# Reading a Nanobody Interface on an Hpt Domain, One Mutation at a Time

The most distinctive residue of this site is a histidine. Hpt domains are known for passing phosphate groups through a conserved histidine on a helical surface, and here that residue lay within the patch the binder covered. The target was an Hpt domain-containing protein from Gammaproteobacteria, and the binder was a nanobody. The structures and the effects on binding described here are all computed: plausible estimates from a prediction model, not laboratory measurements.

Target sequence: MSVIDQEHAISLLGGHEVIYKKILQKFIDSVDAGSYSFTANDVNGDFDAVARIIHSVKGVSENVGAMKVKELAVVLDQQAKDHLTNDIISGIDGYNAAMAEACNEIRQILSL

Starting nanobody sequence: EVQLVESGGGLVQAGGSLRLSCVASGIINDSNIMAWYRQPPGNERDWVATIESGGTYYADSVKGRFTVSRDNAKNTLYLQMNSLEPEDTATYYCWDVLEYIWGQGTLVTVSS

Predicted structure:
């Protein structure tokens, strides 16, 4: 499994690579702004905000082609719906690692 | 948060025309990339058309029959559908590509 499945993501856009690159740039900008980051303290303190972040990442990861991130986000999203706080916290390191890997590949795709 | 609401769907005979509208609760303008997708009964969601500042783009199956446009003063996206075929039967969704926002959908049924 590639880190970023470009062919799949581009096909969902009707084959439009220029639009795909804009989606990738918006994603990187959002990551740099901290929009998809959360901590164990956030899970315990502002659970609803974490749940919204996870839900957003589930949708966004498909559009950029970050399939490992999507797989983790699907699990985290269900855990958020079930209010499984400790499970979410246990998954943060894996989530962060998958996100960092995706961002590194996306930056390479964009020649950043 | 911006919301997108589609309307204009309905039952139409093959060869007929419909115009779909997608009204945004917030400002949409030329910097937004807006798209139409459709989901035929029992199938996956398919790309139909995209409008951005650089132009308009269409799936091969609708090119020449459908026209996407927008009215920035009304924060509204349109899809003009002409020469409709039974294969065009689907729920049609509008999408704000870079904000990752979908509408609720409007059903179009084309009878033979």
């Amino acid at each position: 499994m590639s880190v970023i499945d470009q062919e799949h993501a581009i096909s969902l856009l009707g084959g439009h690579e220029v639009i795909y690159k804009k989606i990738l740039q918006k994603f990187i900008d959002s990551v740099d702004a901290g929009s998809y980051s959360f901590t164990a303290n956030d899970v315990n303190g502002d659970f609803d905000a974490v749940a919204r972040i996870i839900h957003s990442v589930k949708g966004v990861s498909e559009n950029v082609g970050a399939m490992k991130v999507k797989e983790l986000a699907v699990v985290l999203d269900q855990q958020a719906k079930d209010h499984l706080t400790n499970d979410i916290i246990s998954g943060i390191d894996g989530y962060n690692a998958a996100m960092a890997e995706a961002c590194n590949e996306i930056r390479q795709i964009l020649s950043l | 948060e911006v919301q997108l609401v589609e309307s204009g769907g309905g039952l139409v005979q093959a060869g007929g025309s419909l115009r779909l509208s997608c009204v945004a609760s917030g400002i949409i303008n030329d910097s937004n990339i807006m798209a139409w997708y459709r989901q035929p009964p029992g199938n996956e969601r398919d790309w139909v058309a995209t409008i951005e500042s650089g132009g308009t783009y269409y799936a091969d199956s609708v090119k020449g029959r459908f026209t996407v446009s927008r009215d920035n003063a009304k924060n509204t996206l349109y899809l003009q559908m002409n020469s409709l075929e039974p294969e065009d039967t689907a729920t049609y969704y509008c999408w704000d590509v870079l904000e990752y926002i979908w509408g609720q959908g409007t059903l179009v049924t084309v009878s033979s």

Residues are numbered sequentially along each chain, not by an antibody scheme. The histidine is the target's His55. Around it, the target offered nonpolar side chains (Leu13, Ile19, Ile23, Phe27, Val60), two lysines (Lys22, Lys26) and the polar Asn63. In the starting model, the binder's CDR3 supplied Trp95, Val97, Leu98, Glu99 and Tyr100, while Glu52 and Tyr57 reached over from CDR2. Each step below changed one binder residue and was compared with the running best.

## Step 1: Y57R

The first mutation replaced Tyr57, in the binder's CDR2, with arginine. It ranked about the same as the start, so the running best stayed as it was. Tyr57 had rested against the target's His16. Arg57 kept that contact and added a side-chain hydrogen bond to the backbone of Gly14, but the binder's Trp47 lost its own contact with His16. The gain and the loss may have roughly cancelled.

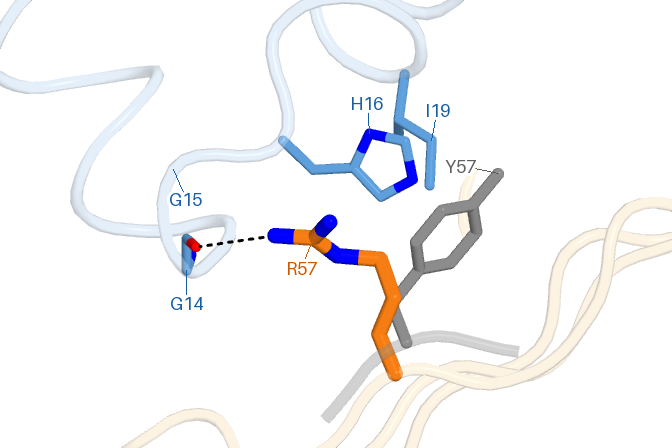
Y57R in close-up, with the old side chain gray, the new one orange, and target residues Gly14, Gly15, His16 and Ile19 blue. These views use one predicted model apiece and draw its polar contacts as dashes; the description keeps to bonds found in a majority of the models.

## Step 2: E52K

Here Glu52, also in CDR2, became lysine. The mutation ranked far worse and was not kept. Glu52 had formed a salt bridge with the target's Lys22. With Lys52 the model gave no reliable placement, so there were no new contacts to interpret. The likely problem was charge: the mutation set a positive side chain against a positive lysine.

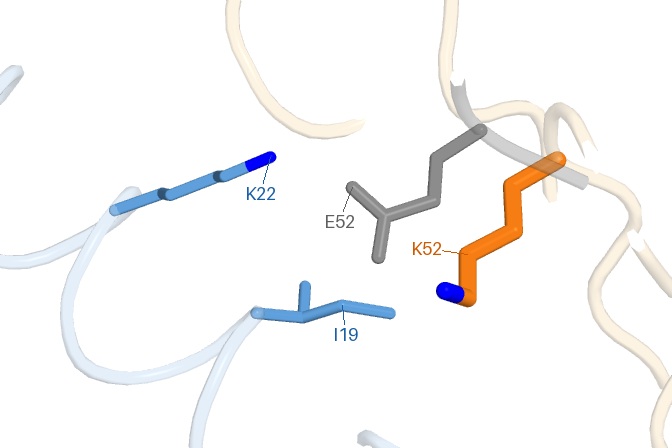
E52K in close-up, with target residues Ile19 and Lys22.

## Step 3: E99W

This step exchanged Glu99, in CDR3, for tryptophan. It was a poorer predicted binder, and the running best was unchanged. Glu99 had paired with the target's Lys26 in a salt bridge, whereas Trp99 held no steady contact with the target. The binding pose shifted: Ser31 gained a backbone hydrogen bond to Lys26, and Ile33 and Tyr57 found new neighbors, but Leu98 and Tyr100 both came away from Ile23. Losing the acid beside a lysine probably contributed, though the shift makes the cause hard to isolate.

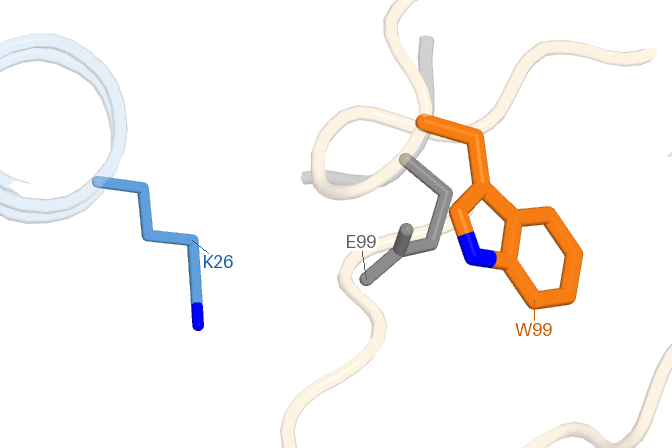
E99W in close-up, with target residue Lys26.

## Step 4: E52L

Position 52 was tried again, this time with leucine. The mutation was disfavored by the calculation, and Glu52 stayed. Leu52 still lay against the target's Lys22, but the salt bridge was gone. A plausible reason is that a wholly nonpolar side chain offered the lysine's charge nothing polar in return.

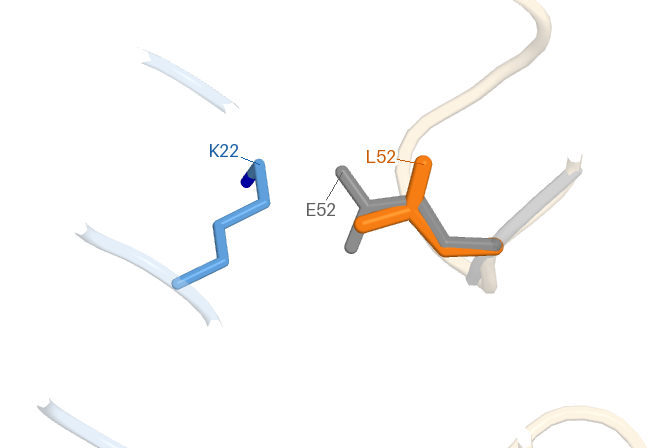
E52L in close-up, with the old binder laid onto the new pose and target residue Lys22 shown.

## Step 5: V97I

Val97, in the middle of CDR3, was lengthened to isoleucine. This ranked worse, leaving the running best in place. Val97 had touched the target's Ile23. Ile97 kept that contact, added one with Leu13, and made a backbone hydrogen bond to Asn63. On paper this was a richer set of contacts, so the contacts do not explain the result. The extra bulk may have carried a cost they do not show.

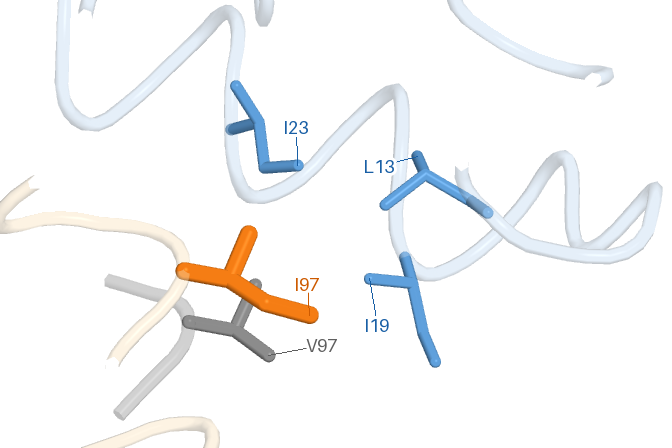
V97I in close-up, with target residues Leu13, Ile19 and Ile23.

## Step 6: Y100N

Tyr100, near the end of CDR3, was replaced by asparagine. The mutation ranked better and became the new running best. Tyr100 had lain against the target's Ile23 and Val60. Asn100 gave up both contacts and formed a hydrogen bond to Asn63 instead. A compact, polar amide may simply have suited the polar Asn63 better than a large ring did.

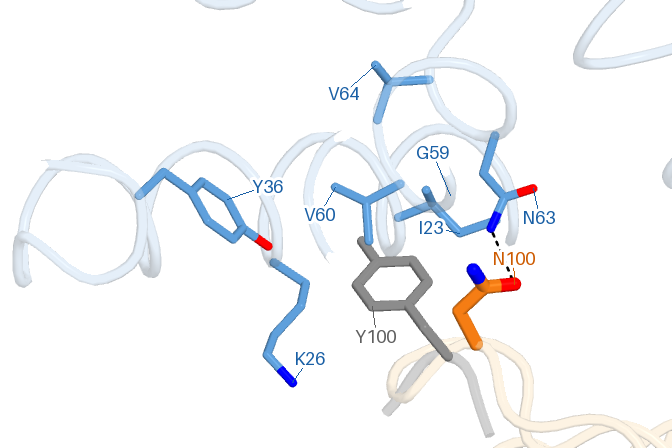
Y100N in close-up, with target residues Ile23, Lys26, Tyr36, Gly59, Val60, Asn63 and Val64.

## Step 7: N100R

The new Asn100 was then changed to arginine. This was expected to hurt binding badly, and Asn100 was retained. The hydrogen bond to the target's Asn63 disappeared, and the model could not place the arginine with confidence. Arginine is both much larger than asparagine and charged, and either difference could have been responsible.

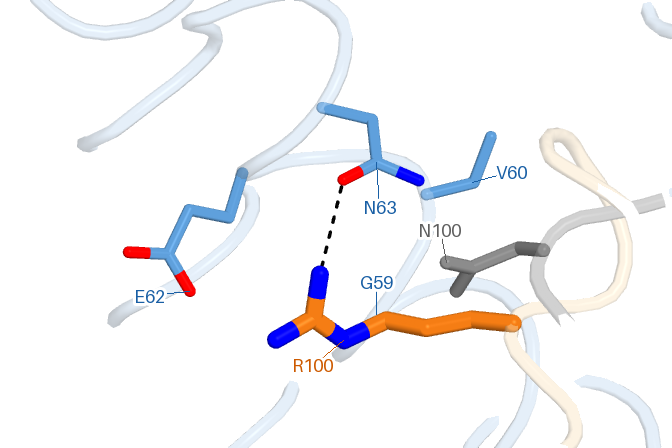
N100R in close-up, with target residues Gly59, Val60, Glu62 and Asn63.

## Step 8: L98N

Attention moved to Leu98, in CDR3, which became asparagine. The result ranked far worse, and the mutation was dropped. Leu98 had nestled among the target's Lys22, Ile23 and Lys26. Asn98 had no dependable position in the model. A polar amide was probably a poor replacement for a greasy side chain beside Ile23.

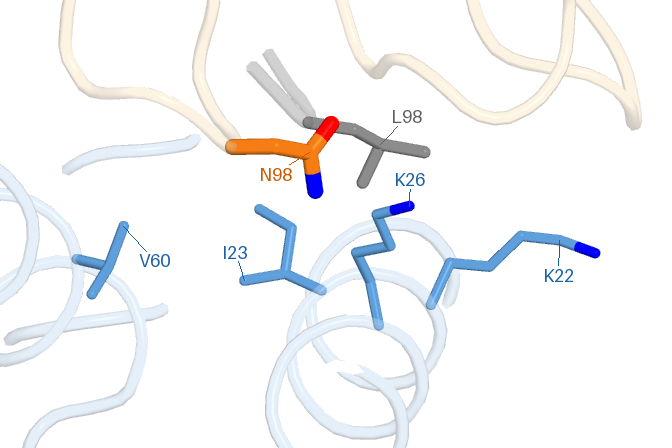
L98N in close-up, with target residues Lys22, Ile23, Lys26 and Val60.

## Step 9: N100S

Asn100 was shortened to serine. It was a far poorer predicted binder, so the running best kept its asparagine. Ser100 lost the hydrogen bond to the target's Asn63 and only grazed Ser56. The pose shifted as well. Ser31 and Val97 gained backbone hydrogen bonds, to Lys26 and Asn63, but Trp95 left Leu13, Leu98 left Lys22, and the Glu99 salt bridge with Lys26 broke. Serine is polar but shorter, and may not have reached what asparagine could.

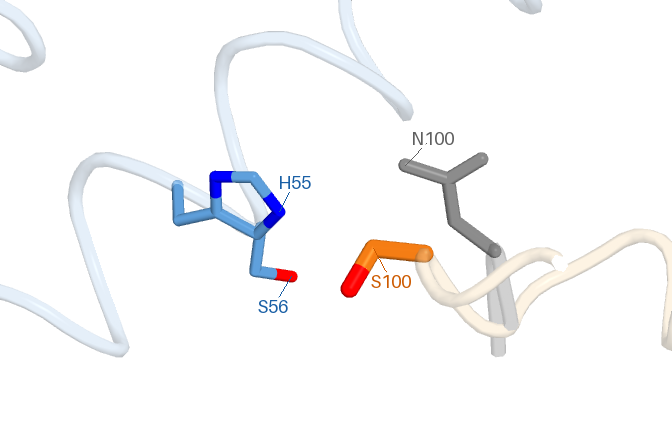
N100S in close-up, with the old binder laid onto the new pose and target residues His55 and Ser56 shown.

## Step 10: E99K

Glu99 was reversed in charge to lysine. The mutation ranked worse and was not adopted. The salt bridge with the target's Lys26 was lost, and Lys99 made no lasting contact of its own. Two positive charges in the same neighborhood would tend to repel, which is a reasonable explanation here.

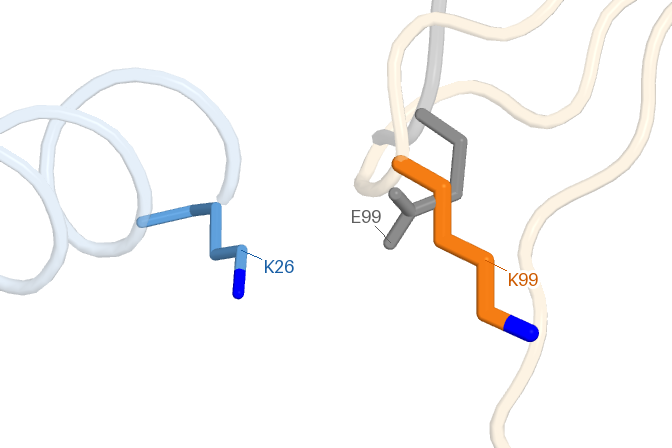
E99K in close-up, with target residue Lys26.

## Step 11: N100E

Glutamate was the next side chain at position 100. The calculation strongly disfavored it, and Asn100 stayed. This was instructive, because Glu100 kept a hydrogen bond to the target's Asn63 and even added contact with Gly59; the only listed loss was Leu98's contact with Lys22. That one hydrogen bond was evidently not enough. The added negative charge may have been unwelcome, but the contacts do not settle the matter.

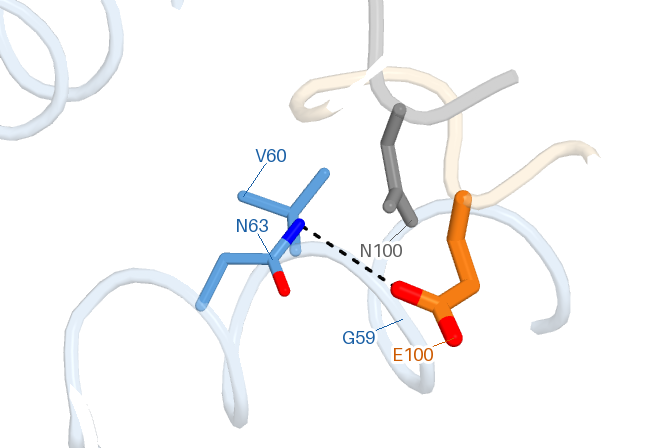
N100E in close-up, with target residues Gly59, Val60 and Asn63.

## Step 12: W95T

Trp95, at the start of CDR3, was cut down to threonine. This ranked worse, and the tryptophan was kept. Trp95 had covered the target's Leu13 and Asn63, while Thr95 held nothing steadily. The pose moved, bringing Ile33 to Ile23 and Glu52 against Lys22 and giving Val97 a backbone hydrogen bond to Asn63. It also cost Tyr57's contact with His16, Leu98's with Lys22, and the salt bridge between Glu99 and Lys26. The simplest inference is that threonine was too small to fill the space of a large aromatic ring.

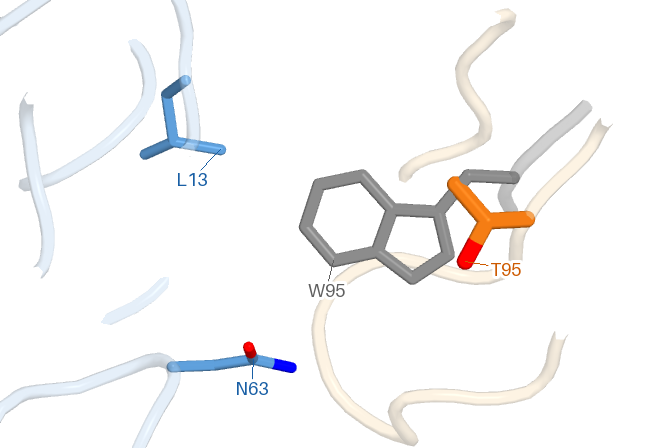
W95T in close-up, with target residues Leu13 and Asn63.

## Step 13: N100T

Threonine was then tried at position 100. It ranked far worse, and the running best did not change. Thr100 was hardly idle: it formed a hydrogen bond to the target's His55 and touched His55, Ser56 and Gly59. Yet it no longer bonded to Asn63, and the pose shifted so that Trp95 lost Leu13 and Leu98 lost both Lys22 and Ile23. Those losses around it may have outweighed the new local contacts.

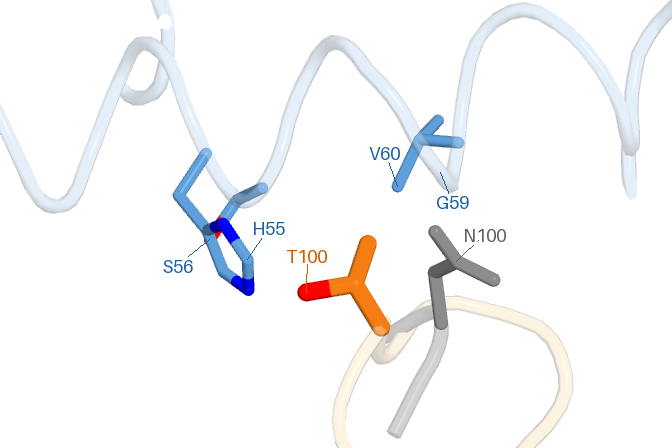
N100T in close-up, with the old binder laid onto the new pose and target residues His55, Ser56, Gly59 and Val60 shown.

## Step 14: L98W

Leu98 was enlarged to tryptophan. The mutation was expected to hurt badly, and leucine remained. Trp98 kept its contacts with the target's Ile23 and Lys26, gave up Lys22, and reached Phe27 and Val60. With the shifted pose, Glu52 touched Lys22, Tyr57 touched Ile19 and Trp95 touched Leu12, but Ile33 lost Lys22, Trp95 lost Asn63, and Glu99 lost its salt bridge with Lys26. Tryptophan's sheer size may have been the trouble, although its own contacts looked favorable.

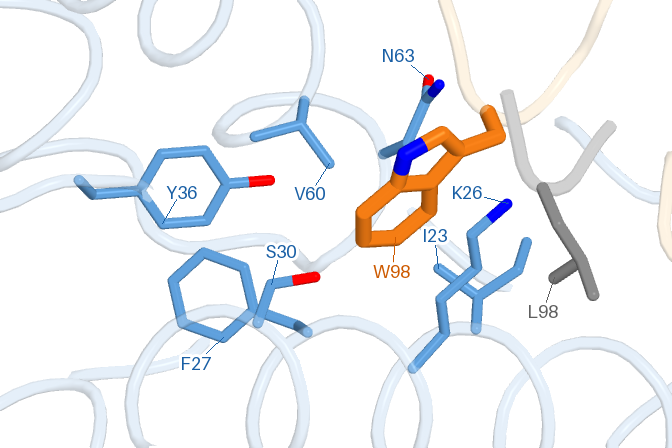
L98W in close-up, with target residues Ile23, Lys26, Phe27, Ser30, Tyr36, Val60 and Asn63.

## Step 15: L98F

Phenylalanine followed at the same position. This time the calculation favored the mutation, and Phe98 joined Asn100 in the running best. Phe98 met the same four target residues as Trp98 had: Ile23, Lys26, Phe27 and Val60. The pose shifted, Ser31 gained a backbone hydrogen bond to Lys26, and Glu52 added contact with Lys22. Ile33 moved from Lys22 to Ile23, while Glu99 lost its salt bridge and Asn100 its hydrogen bond to Asn63. A ring smaller than tryptophan's may have suited this nonpolar surface, but the contacts alone do not separate the two.

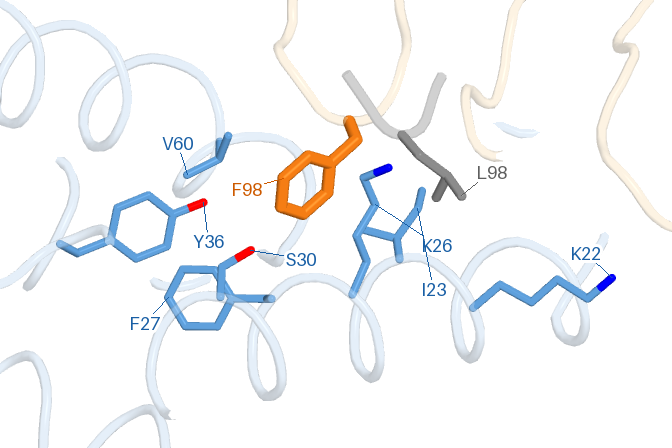
L98F in close-up, with target residues Lys22, Ile23, Lys26, Phe27, Ser30, Tyr36 and Val60.

## Step 16: E52T

Glu52 was replaced by threonine in the updated design. It ranked better and became the running best. Glu52 had both touched the target's Lys22 and formed a salt bridge with it. Thr52 gave up the salt bridge, stayed against Lys22 and added Ile19, while Ile33 exchanged Ile19 for Lys22. Threonine is small and part polar, part nonpolar, which may have let it suit both neighbors.

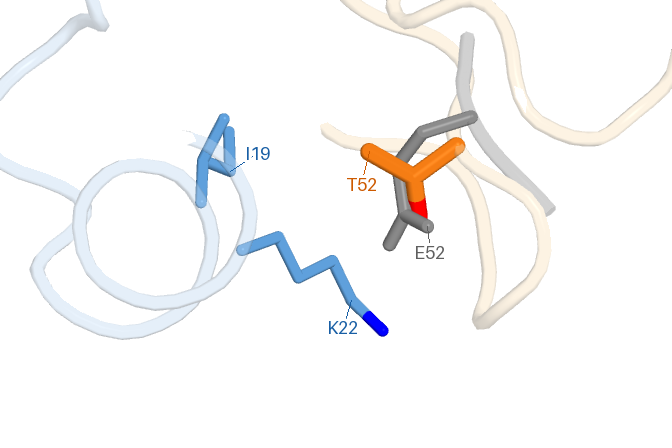
E52T in close-up, with target residues Ile19 and Lys22.

## Step 17: Y57R

The mutation from the first step was repeated in the changed background. Now it ranked far worse, and Tyr57 was kept. By this stage Tyr57 lay against the target's His16, Val18 and Ile19, whereas Arg57 made only faint contact with Val18 and Ile19. Glu1 also lost a hydrogen bond to His55, Trp47 lost Leu13, and Thr52 lost Ile19. A charged side chain was probably a poor match for the two nonpolar residues that tyrosine had come to cover.

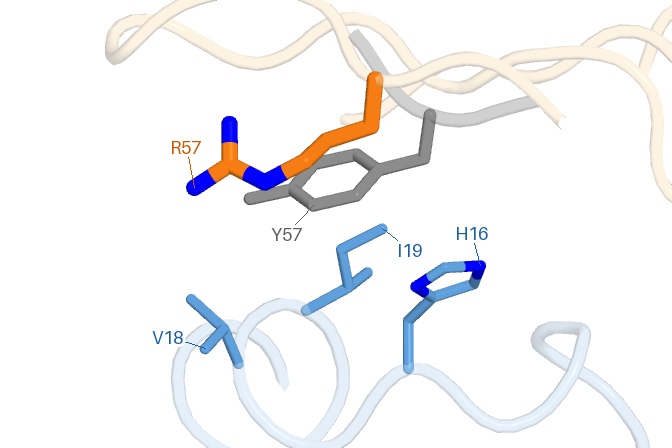
Y57R in close-up, with target residues His16, Val18 and Ile19.

## Step 18: N100A

Asn100 was finally trimmed to alanine. The result was a far poorer predicted binder, and the mutation was rejected. In the running best, the Asn100 side chain had hydrogen-bonded to the backbone of the target's Gly59 and rested against Gly59 and Asn63. Ala100 made only a glancing contact with Ser56. Elsewhere, Glu1 lost its hydrogen bond to His55, Thr52 lost Ile19 and Trp95 lost Leu12. Alanine's side chain cannot form hydrogen bonds, which fits the loss.

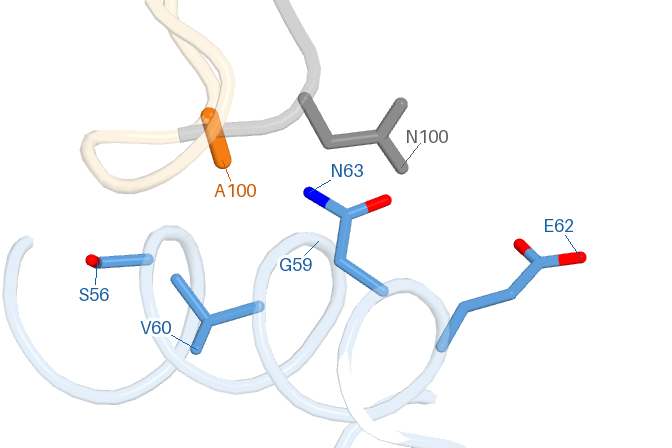
N100A in close-up, with target residues Ser56, Gly59, Val60, Glu62 and Asn63.

## The design that came out ahead

The overall best was the design from step 16, carrying Y100N/L98F/E52T. It ranked far better than the start, and its modelled interface was a confident one.

Final nanobody sequence: EVQLVESGGGLVQAGGSLRLSCVASGIINDSNIMAWYRQPPGNERDWVATITSGGTYYADSVKGRFTVSRDNAKNTLYLQMNSLEPEDTATYYCWDVFENIWGQGTLVTVSS

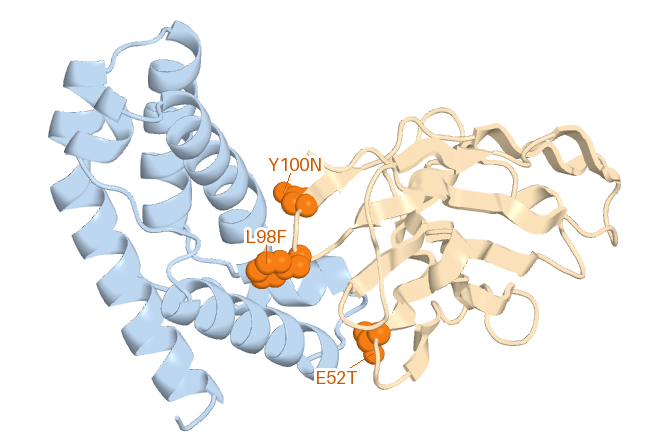
The whole final complex, with the target pale blue, the binder pale orange, and the side chains that differ from the start as orange spheres.

## What this target wanted from a binder

The predictions favored a mid-sized aromatic at binder position 98, set against the target's Ile23, Lys26, Phe27 and Val60. Phenylalanine ranked above leucine, while polar asparagine and bulkier tryptophan both fell far behind.

Position 100 was the most exacting. Asparagine was favored over tyrosine, and arginine, serine, glutamate, threonine and alanine all ranked far worse than asparagine. Its bonding partner changed between models, from Asn63 to the backbone of Gly59, so the lesson is to keep the asparagine itself rather than to chase one particular bond.

Near Lys22, position 52 called for a side chain with some polar character and no positive charge. Threonine was favored once Asn100 and Phe98 were in place; it was never tried without them, and leucine was never tried with them. Position 57 likewise depended on its surroundings: arginine was tolerated at first, but tyrosine was clearly preferred once it covered Val18 and Ile19.

Trp95 and Val97 were best left alone, judging by the single replacement tried at each: a large aromatic facing Leu12 or Leu13 and Asn63, and a compact nonpolar residue beside Ile23. At position 99, tryptophan and lysine both ranked worse than glutamate. Still, the favored L98F model lost the salt bridge to Lys26, so that bridge did not appear indispensable.

Above all, the predictions advised against adding positive charge near Lys22 and Lys26, and against judging a mutation by its number of contacts. V97I, N100E and L98W all looked well connected, and all were disfavored.